# Binding along a strand and helix of an AsnC-type protein

The surface this binder covered had an exposed β-strand edge, a neighbouring helix and a partly hydrophobic seam between them. It belonged to an HTH asnC-type domain-containing protein from Alphaproteobacteria.

The target sequence: MVPLKSEFAGLPGKVDRIDLRILTELQKNGRITNFKLSSLVGISASPCHKRVRRLEKMGLISGYRAQIYWSRLYPNVTVFAAVSLKNHGSVDFQTFERRIKHHPEITNCFGLCGPYDYMLRFDCRDIAAYEATSRELLDGDVSFSRFDSFVVLREIKNEPSSPATTSLQTPQDELRRVA

The starting minibinder, 67 residues long: GKPSFSIYLPAEYAKDPELVERLVRSLAGFVLKIPPEDVTEEDFEKVNIDLVKFPDGSLRIKVEEKD

Backbone model:
Amino acid sequence: MVPLKSEFAGLPGKVDRIDLRILTELQKNGRITNFKLSSLVGISASPCHKRVRRLEKMGLISGYRAQIYWSRLYPNVTVFAAVSLKNHGSVDFQTFERRIKHHPEITNCFGLCGPYDYMLRFDCRDIAAYEATSRELLDGDVSFSRFDSFVVLREIKNEPSSPATTSLQTPQDELRRVA
Amino acid sequence: GKPSFSIYLPAEYAKDPELVERLVRSLAGFVLKIPPEDVTEEDFEKVNIDLVKFPDGSLRIKVEEKD
Repeated sequence: MVPLKSEFAGLPGKVDRIDLRILTELQKNGRITNFKLSSLVGISASPCHKRVRRLEKMGLISGYRAQIYWSRLYPNVTVFAAVSLKNHGSVDFQTFERRIKHHPEITNCFGLCGPYDYMLRFDCRDIAAYEATSRELLDGDVSFSRFDSFVVLREIKNEPSSPATTSLQTPQDELRRVA
Repeated sequence: GKPSFSIYLPAEYAKDPELVERLVRSLAGFVLKIPPEDVTEEDFEKVNIDLVKFPDGSLRIKVEEKD
């Protein structure tokens, strides 16, 4: 398992509370004007624009993307599969994890603690496509002791989380506090 | 240990008997390590197939090897 701190290793410069507010507001509305953004975060327009550009240069803002409701245009079914491998050697986990990277219909994979090893998210055009894709994964050189599929009935909520919304401390403050 | 494979289907899919049969055959084939199209009536005797219908009309299909 890769530690969360290693994902931010080498993050340049200081990120202050105004920067965190900017990131939070941009996450809510990537089309927000600089004028509105500066007003919301409590600074003038020029410094706000400079901060946004710096956050982009730092790579903290990885891009801007539309959220597209594809299921309104094409048939779609989402399936979550809770799976356990038959064998739990490091080679077994590595082989499985390499295999799933080759399946574009597998859109998420999470390692779990508890009775299952992984939770997979599949996004397929229909159940028949799910069967075919899951069959291809199951026919590989990794054996499973459990493979339990849950077809999604409705997506009730799908919002990105923001650590800044639930914490008043910067990442640097958090690292100092736990050291 | 013996492998156990299941799928939970919403009611709209559970109402389609051809889909349900296809999924049962697919899970049986996986348990027995044979292609679904090659699963015979004799093969079905080698697995336990458990279908549970829930009050909302959804269905759990579960297949595992017999002891």

All structures and binding changes here were predicted by computation, and none was observed in an experiment.

Residues numbered up to 67 are the binder's, and higher numbers are the target's. At the start, the binder's first strand paired with the target strand from S145 to V151, while its second helix lay against I127, E131 and L138.

## The paired strand and the helix beside it

The first design combined S4T's two neighbouring structural elements, strand and helix, through S4->T and L27->T. S4 had made backbone hydrogen bonds with S145 and F147, while L27 had no lasting target contact. The predicted effect was positive, and this became the running best. T4 kept those bonds, P3 reached F144 and K33 bonded to the G140 backbone, although I7 and L23 lost contacts. Threonine's preference for strands may have helped.

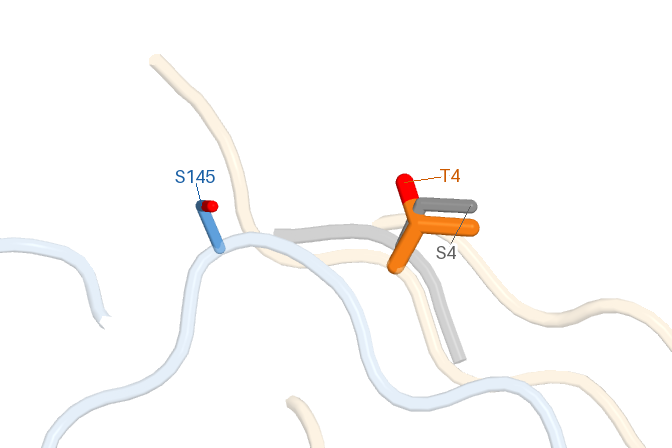
S4->T beside target S145, with the old side chain gray, the new one orange and the target's residues blue. Dashes in these pictures mark polar contacts in a single prediction; the text follows the consensus of the predictions, so the two can differ.

Next came T4->I, Y13->M and F30->M. T4 had paired through its backbone, Y13 in the first helix had touched I127 and V151, and F30 in the second had covered S134, R135, L138 and F144. This design was superior by the score and was carried forward. I4 added contact with R146, while M13 kept only I127 and M30 only R135. Isoleucine plausibly suited the arginine's hydrocarbon stem, though its contribution was not isolated.

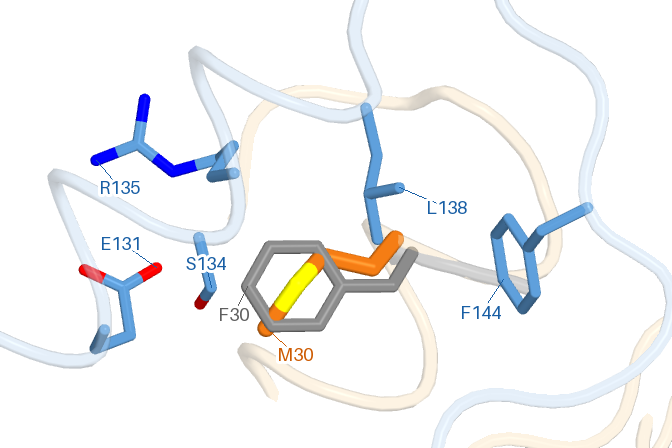
F30->M among target E131, S134, R135, L138 and F144.

K2->F and F5->A changed a loop lysine that had grazed S145 and a strand phenylalanine that had rested on L138, F144 and F147. The result was a better predicted binder and the new running best. F2 lay against S145 and R146, and A5 touched F144. M30 now sat against S134, L138, F144 and F147, so removing the ring at position 5 may have made room for it.

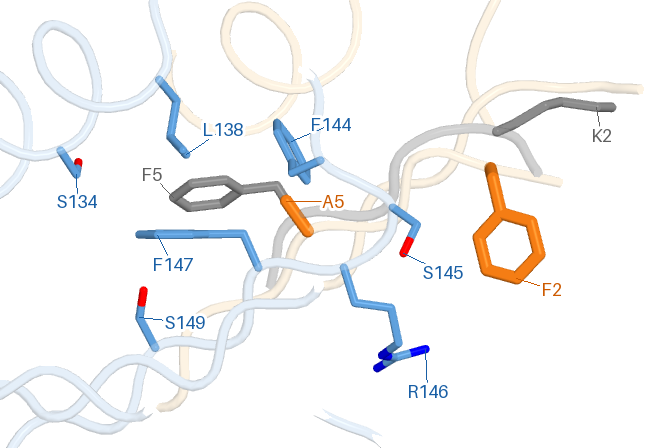
F5->A and K2->F with target L138, F144, S145, R146 and F147.

## Around target E131 and F144

L9->R, R22->K and L23->D were tried together. On the strand, L9 had brushed V151. On the second helix, R22 had formed a salt bridge with E131, which L23 also touched. The predicted effect was strongly negative, and the binder could not be placed reliably. An aspartate near E131 may have brought charge repulsion.

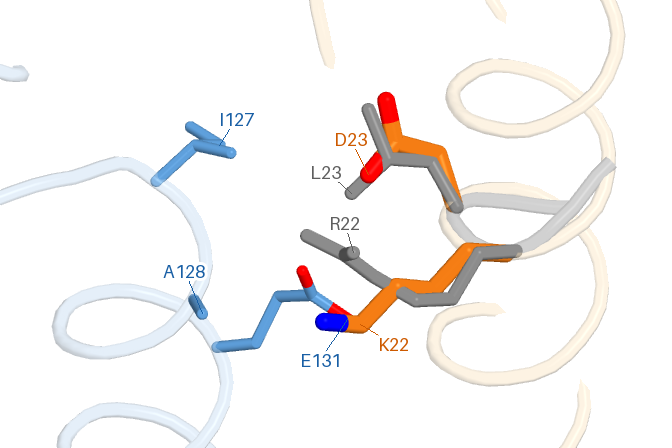
R22->K and L23->D laid onto the earlier design's pose, near target I127, A128 and E131.

Another design carried P3->L, E45->K and K53->R. P3 had touched F144 and S145, while E45 in the third helix and K53 in the second strand had no persistent target partner. It was inferior by the score. L3 added R146, but F2 lost S145, A5 lost F144 and P10 lost L153. Proline's rigidity may have helped position the strand.

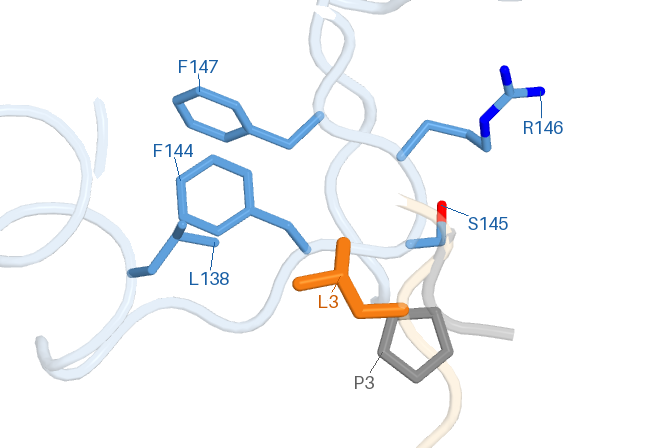
P3->L beside target F144, S145 and R146.

I4->M and S26->M replaced the isoleucine against R146 and a helix serine hydrogen-bonded to E131. This was a much poorer predicted binder. M4 kept its predecessor's contacts, whereas M26 touched Y130 and E131 without the hydrogen bond, and the R22 salt bridge disappeared. Depriving E131 of polar partners was a likely cost.

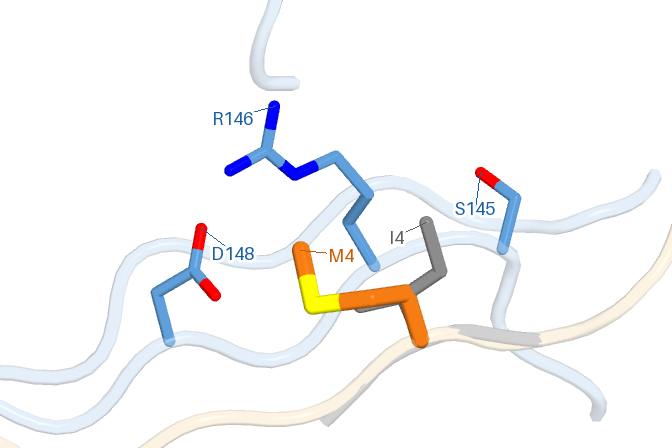
I4->M near target S145, R146 and D148.

M30->L and P36->K altered the methionine in the seam and a loop proline resting on R135. The predicted effect was negative. L30 exchanged S134 for R135, and K36 formed a salt bridge with E131, but I7 lost V151, L23 lost E131 and K33 lost G140. The new charge pair apparently did not offset those losses.

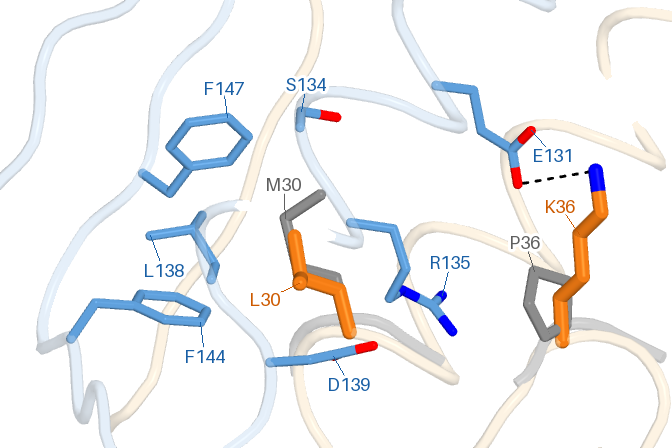
M30->L and P36->K with target E131, S134, R135, L138 and F144.

## The strand at target F150 and V151

Y8->H came with L19->M. Y8 had laid its ring on F150 while pairing with the backbone of S149 and V151, and L19 in the second helix had only skimmed I127. The design proved inferior by the score. H8 kept its contacts and added a bond to the S149 backbone, and M19 met I127, but S26 lost its bond to E131. The smaller, more polar ring may have covered F150 less well.

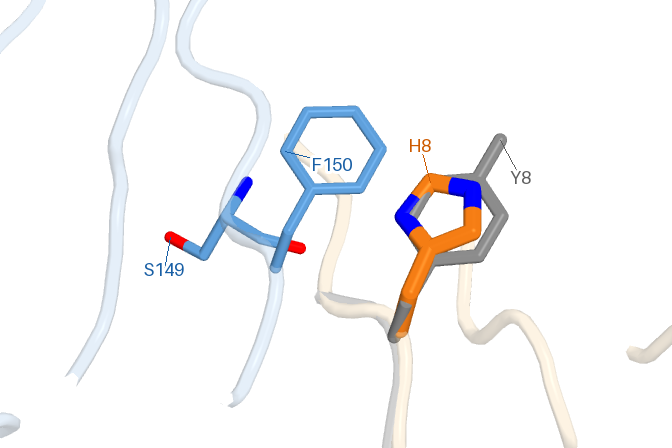
Y8->H beside target S149 and F150.

Then came A5->L, Y8->N and K33->E. A5 had touched F144, Y8 had touched F150, and K33 had reached from a loop to the backbone of L138, G140 and V142. Predicted binding was far poorer. L5 moved onto L138 and F147, M30 lost F144, and N8 still met F150. E33 had no stable contact, probably because glutamate cannot donate hydrogen bonds to carbonyl oxygens.

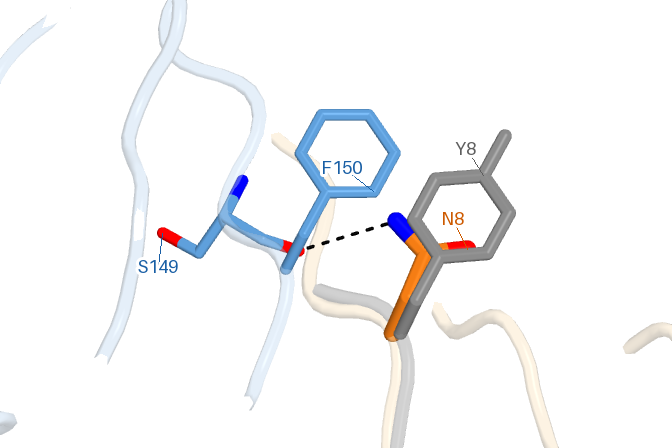
Y8->N near target S149 and F150.

Y8->R and P36->L removed the ring on F150 and the proline on R135. By the score, this was far inferior to the running best. R8 preserved the backbone pairing but lost F150, and L36 scarcely reached R135. Pairing alone seemed insufficient at position 8.

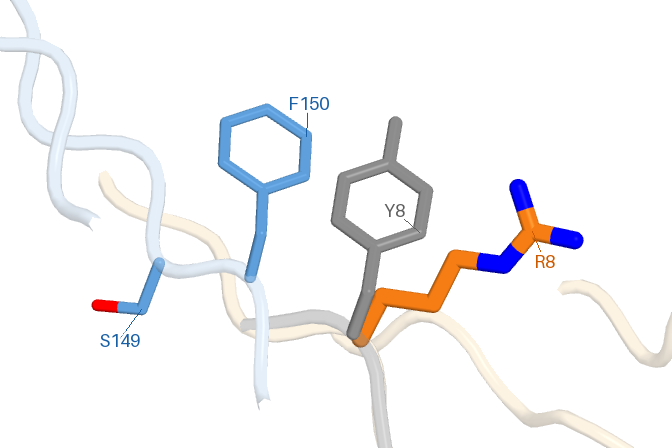
Y8->R with target S149 and F150.

M13->Y restored the original tyrosine where methionine had touched V151, and P36->A shortened the residue on R135. The predicted effect was negative. Y13 touched both I127 and V151, while A36 made only faint contact with R135. That loosening may have mattered, but the contacts revealed no fault in the tyrosine.

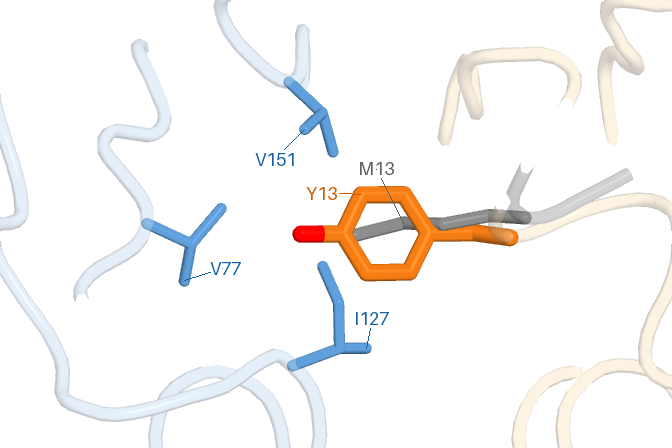
M13->Y among target V77, I127 and V151.

S6->H, Y8->Q and L23->M followed. S6 had paired with F147 and S149 and hydrogen-bonded to D148, Y8 had covered F150, and L23 had leaned on E131. The design was a far poorer predicted binder, with no dependable bound arrangement. Changing two side chains on the paired strand may have unsettled it.

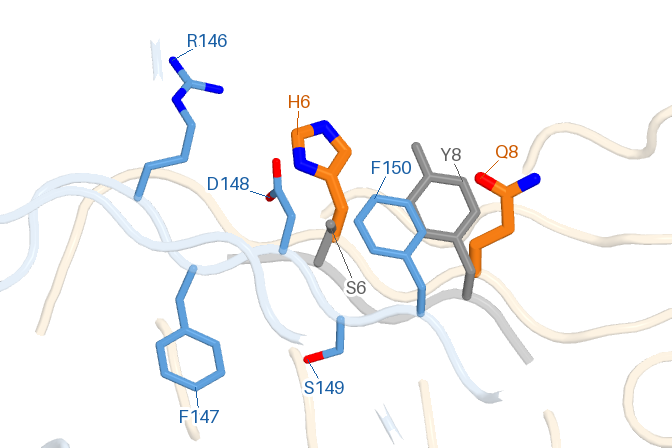
S6->H and Y8->Q along target F147, D148, S149 and F150.

## The flanks of the interface

P3->Y and P36->E replaced loop prolines, the first against F144 and S145 and the second against R135. Here the predicted effect was strongly negative. Y3 added F147, but F2 lost S145 and A5 lost F144. E36 sat close to E131, so repulsion and crowding were both plausible causes.

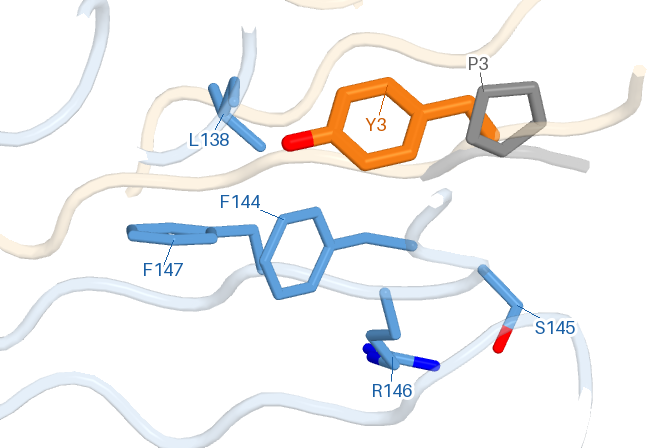
P3->Y near target F144, S145 and F147.

On the opposite flank, M13->R and L19->F changed residues that had touched V151 and grazed I127, respectively. The design was far inferior by the score, and its placement was too uncertain to read contacts from. A charge and a bulky ring may have fitted this hydrophobic patch poorly.

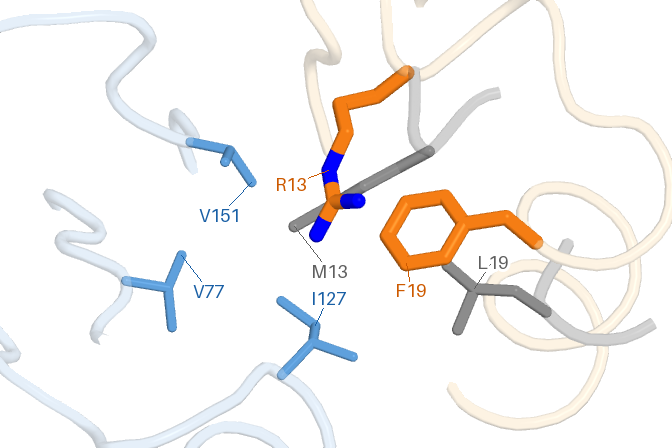
M13->R and L19->F with target V77, I127 and V151.

I4->R and K33->R put arginines where isoleucine had met R146 and lysine had bonded to the target backbone. This gave a poorer predicted binder. R33 kept the lysine's bonds and R4 stayed paired, but its positive charge lay near R146. Repulsion could explain why F2, P3 and A5 lost contacts.

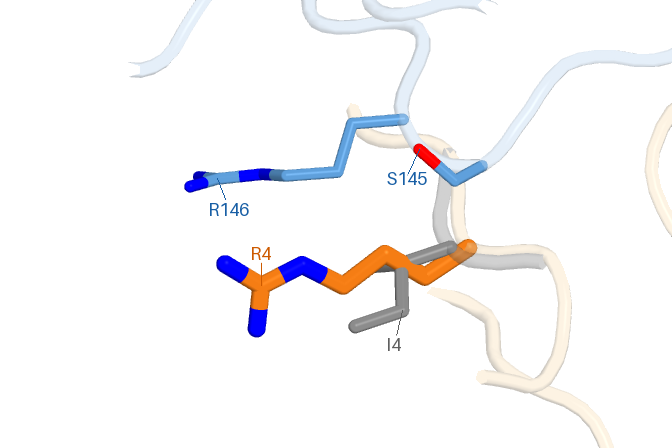
I4->R beside target S145 and R146.

V31->L and K33->Q changed a helix valine just within reach of F144 and the lysine bonded to L138, G140 and V142. The predicted effect was negative. L31 remained marginal, and Q33 bonded only to V142. A neutral amide probably served these carbonyls less well than a positive charge.

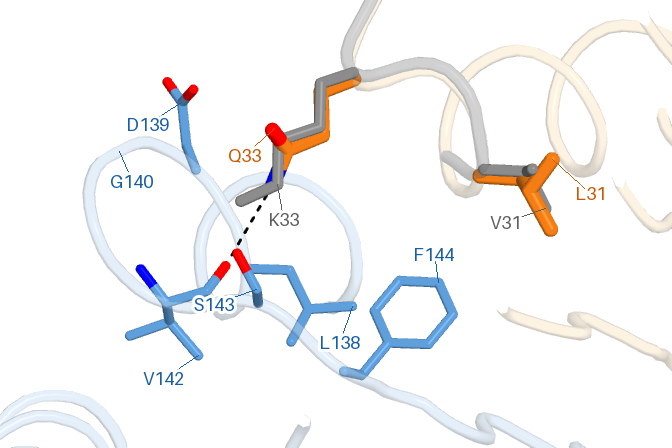
K33->Q and V31->L near target L138, G140, V142 and F144.

I4->A and V31->M replaced the paired isoleucine on R146 and that same valine near F144. The outcome was a much poorer predicted binder. A4 lost the backbone bonds to S145 and F147, M31 found no steady partner, and F2 shifted onto L138, F144 and F147. Alanine's weaker strand preference may have let this end fray.

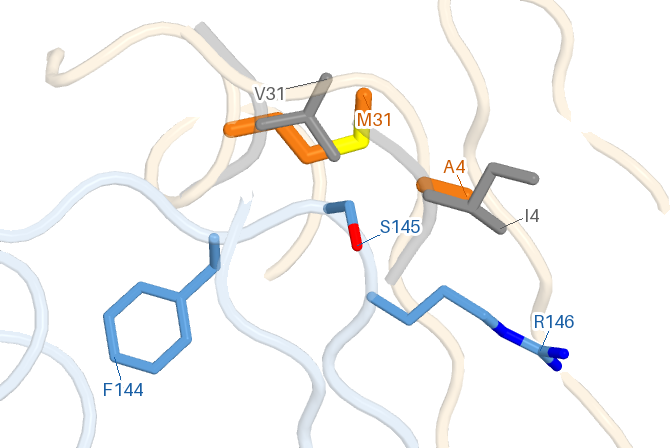
I4->A and V31->M with target F144, S145 and R146.

## The whole interface

The overall best was the third design, a far better predicted binder than the start, with a confidently modelled interface. Its net substitutions were K2->F, S4->I, F5->A, Y13->M, L27->T and F30->M.

Its sequence: GFPIASIYLPAEMAKDPELVERLVRSTAGMVLKIPPEDVTEEDFEKVNIDLVKFPDGSLRIKVEEKD

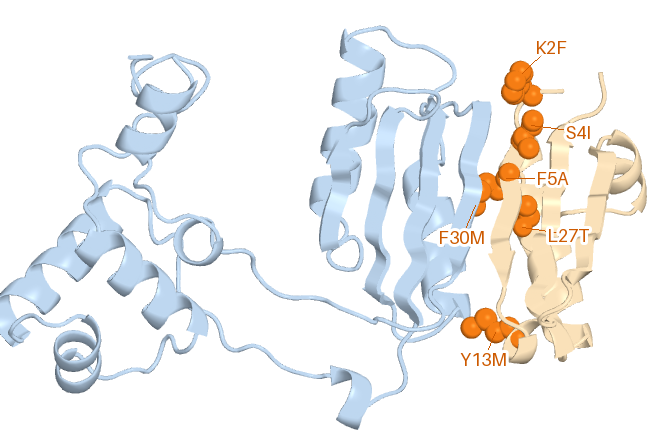
The final complex, with the target pale blue, the binder pale orange and side chains that differ from the start as orange spheres.

So what did this target want? Substitutions always came in groups, so preferences at single positions remain inferences. The predictions favored a strand paired through binder positions 4, 6 and 8, with a β-branched residue at 4, a small hydrogen-bonding one at 6 and tyrosine over F150. They favored phenylalanine and proline leading into that strand, a small residue at 5, and flexible hydrophobic side chains at 13 and 30.

Around that core, they favored R22 and S26 as polar partners for E131, a positive hydrogen-bond donor at 33 and proline against R135. They disfavored acidic residues near E131, a positive charge beside R146, and new contacts bought at the expense of existing ones.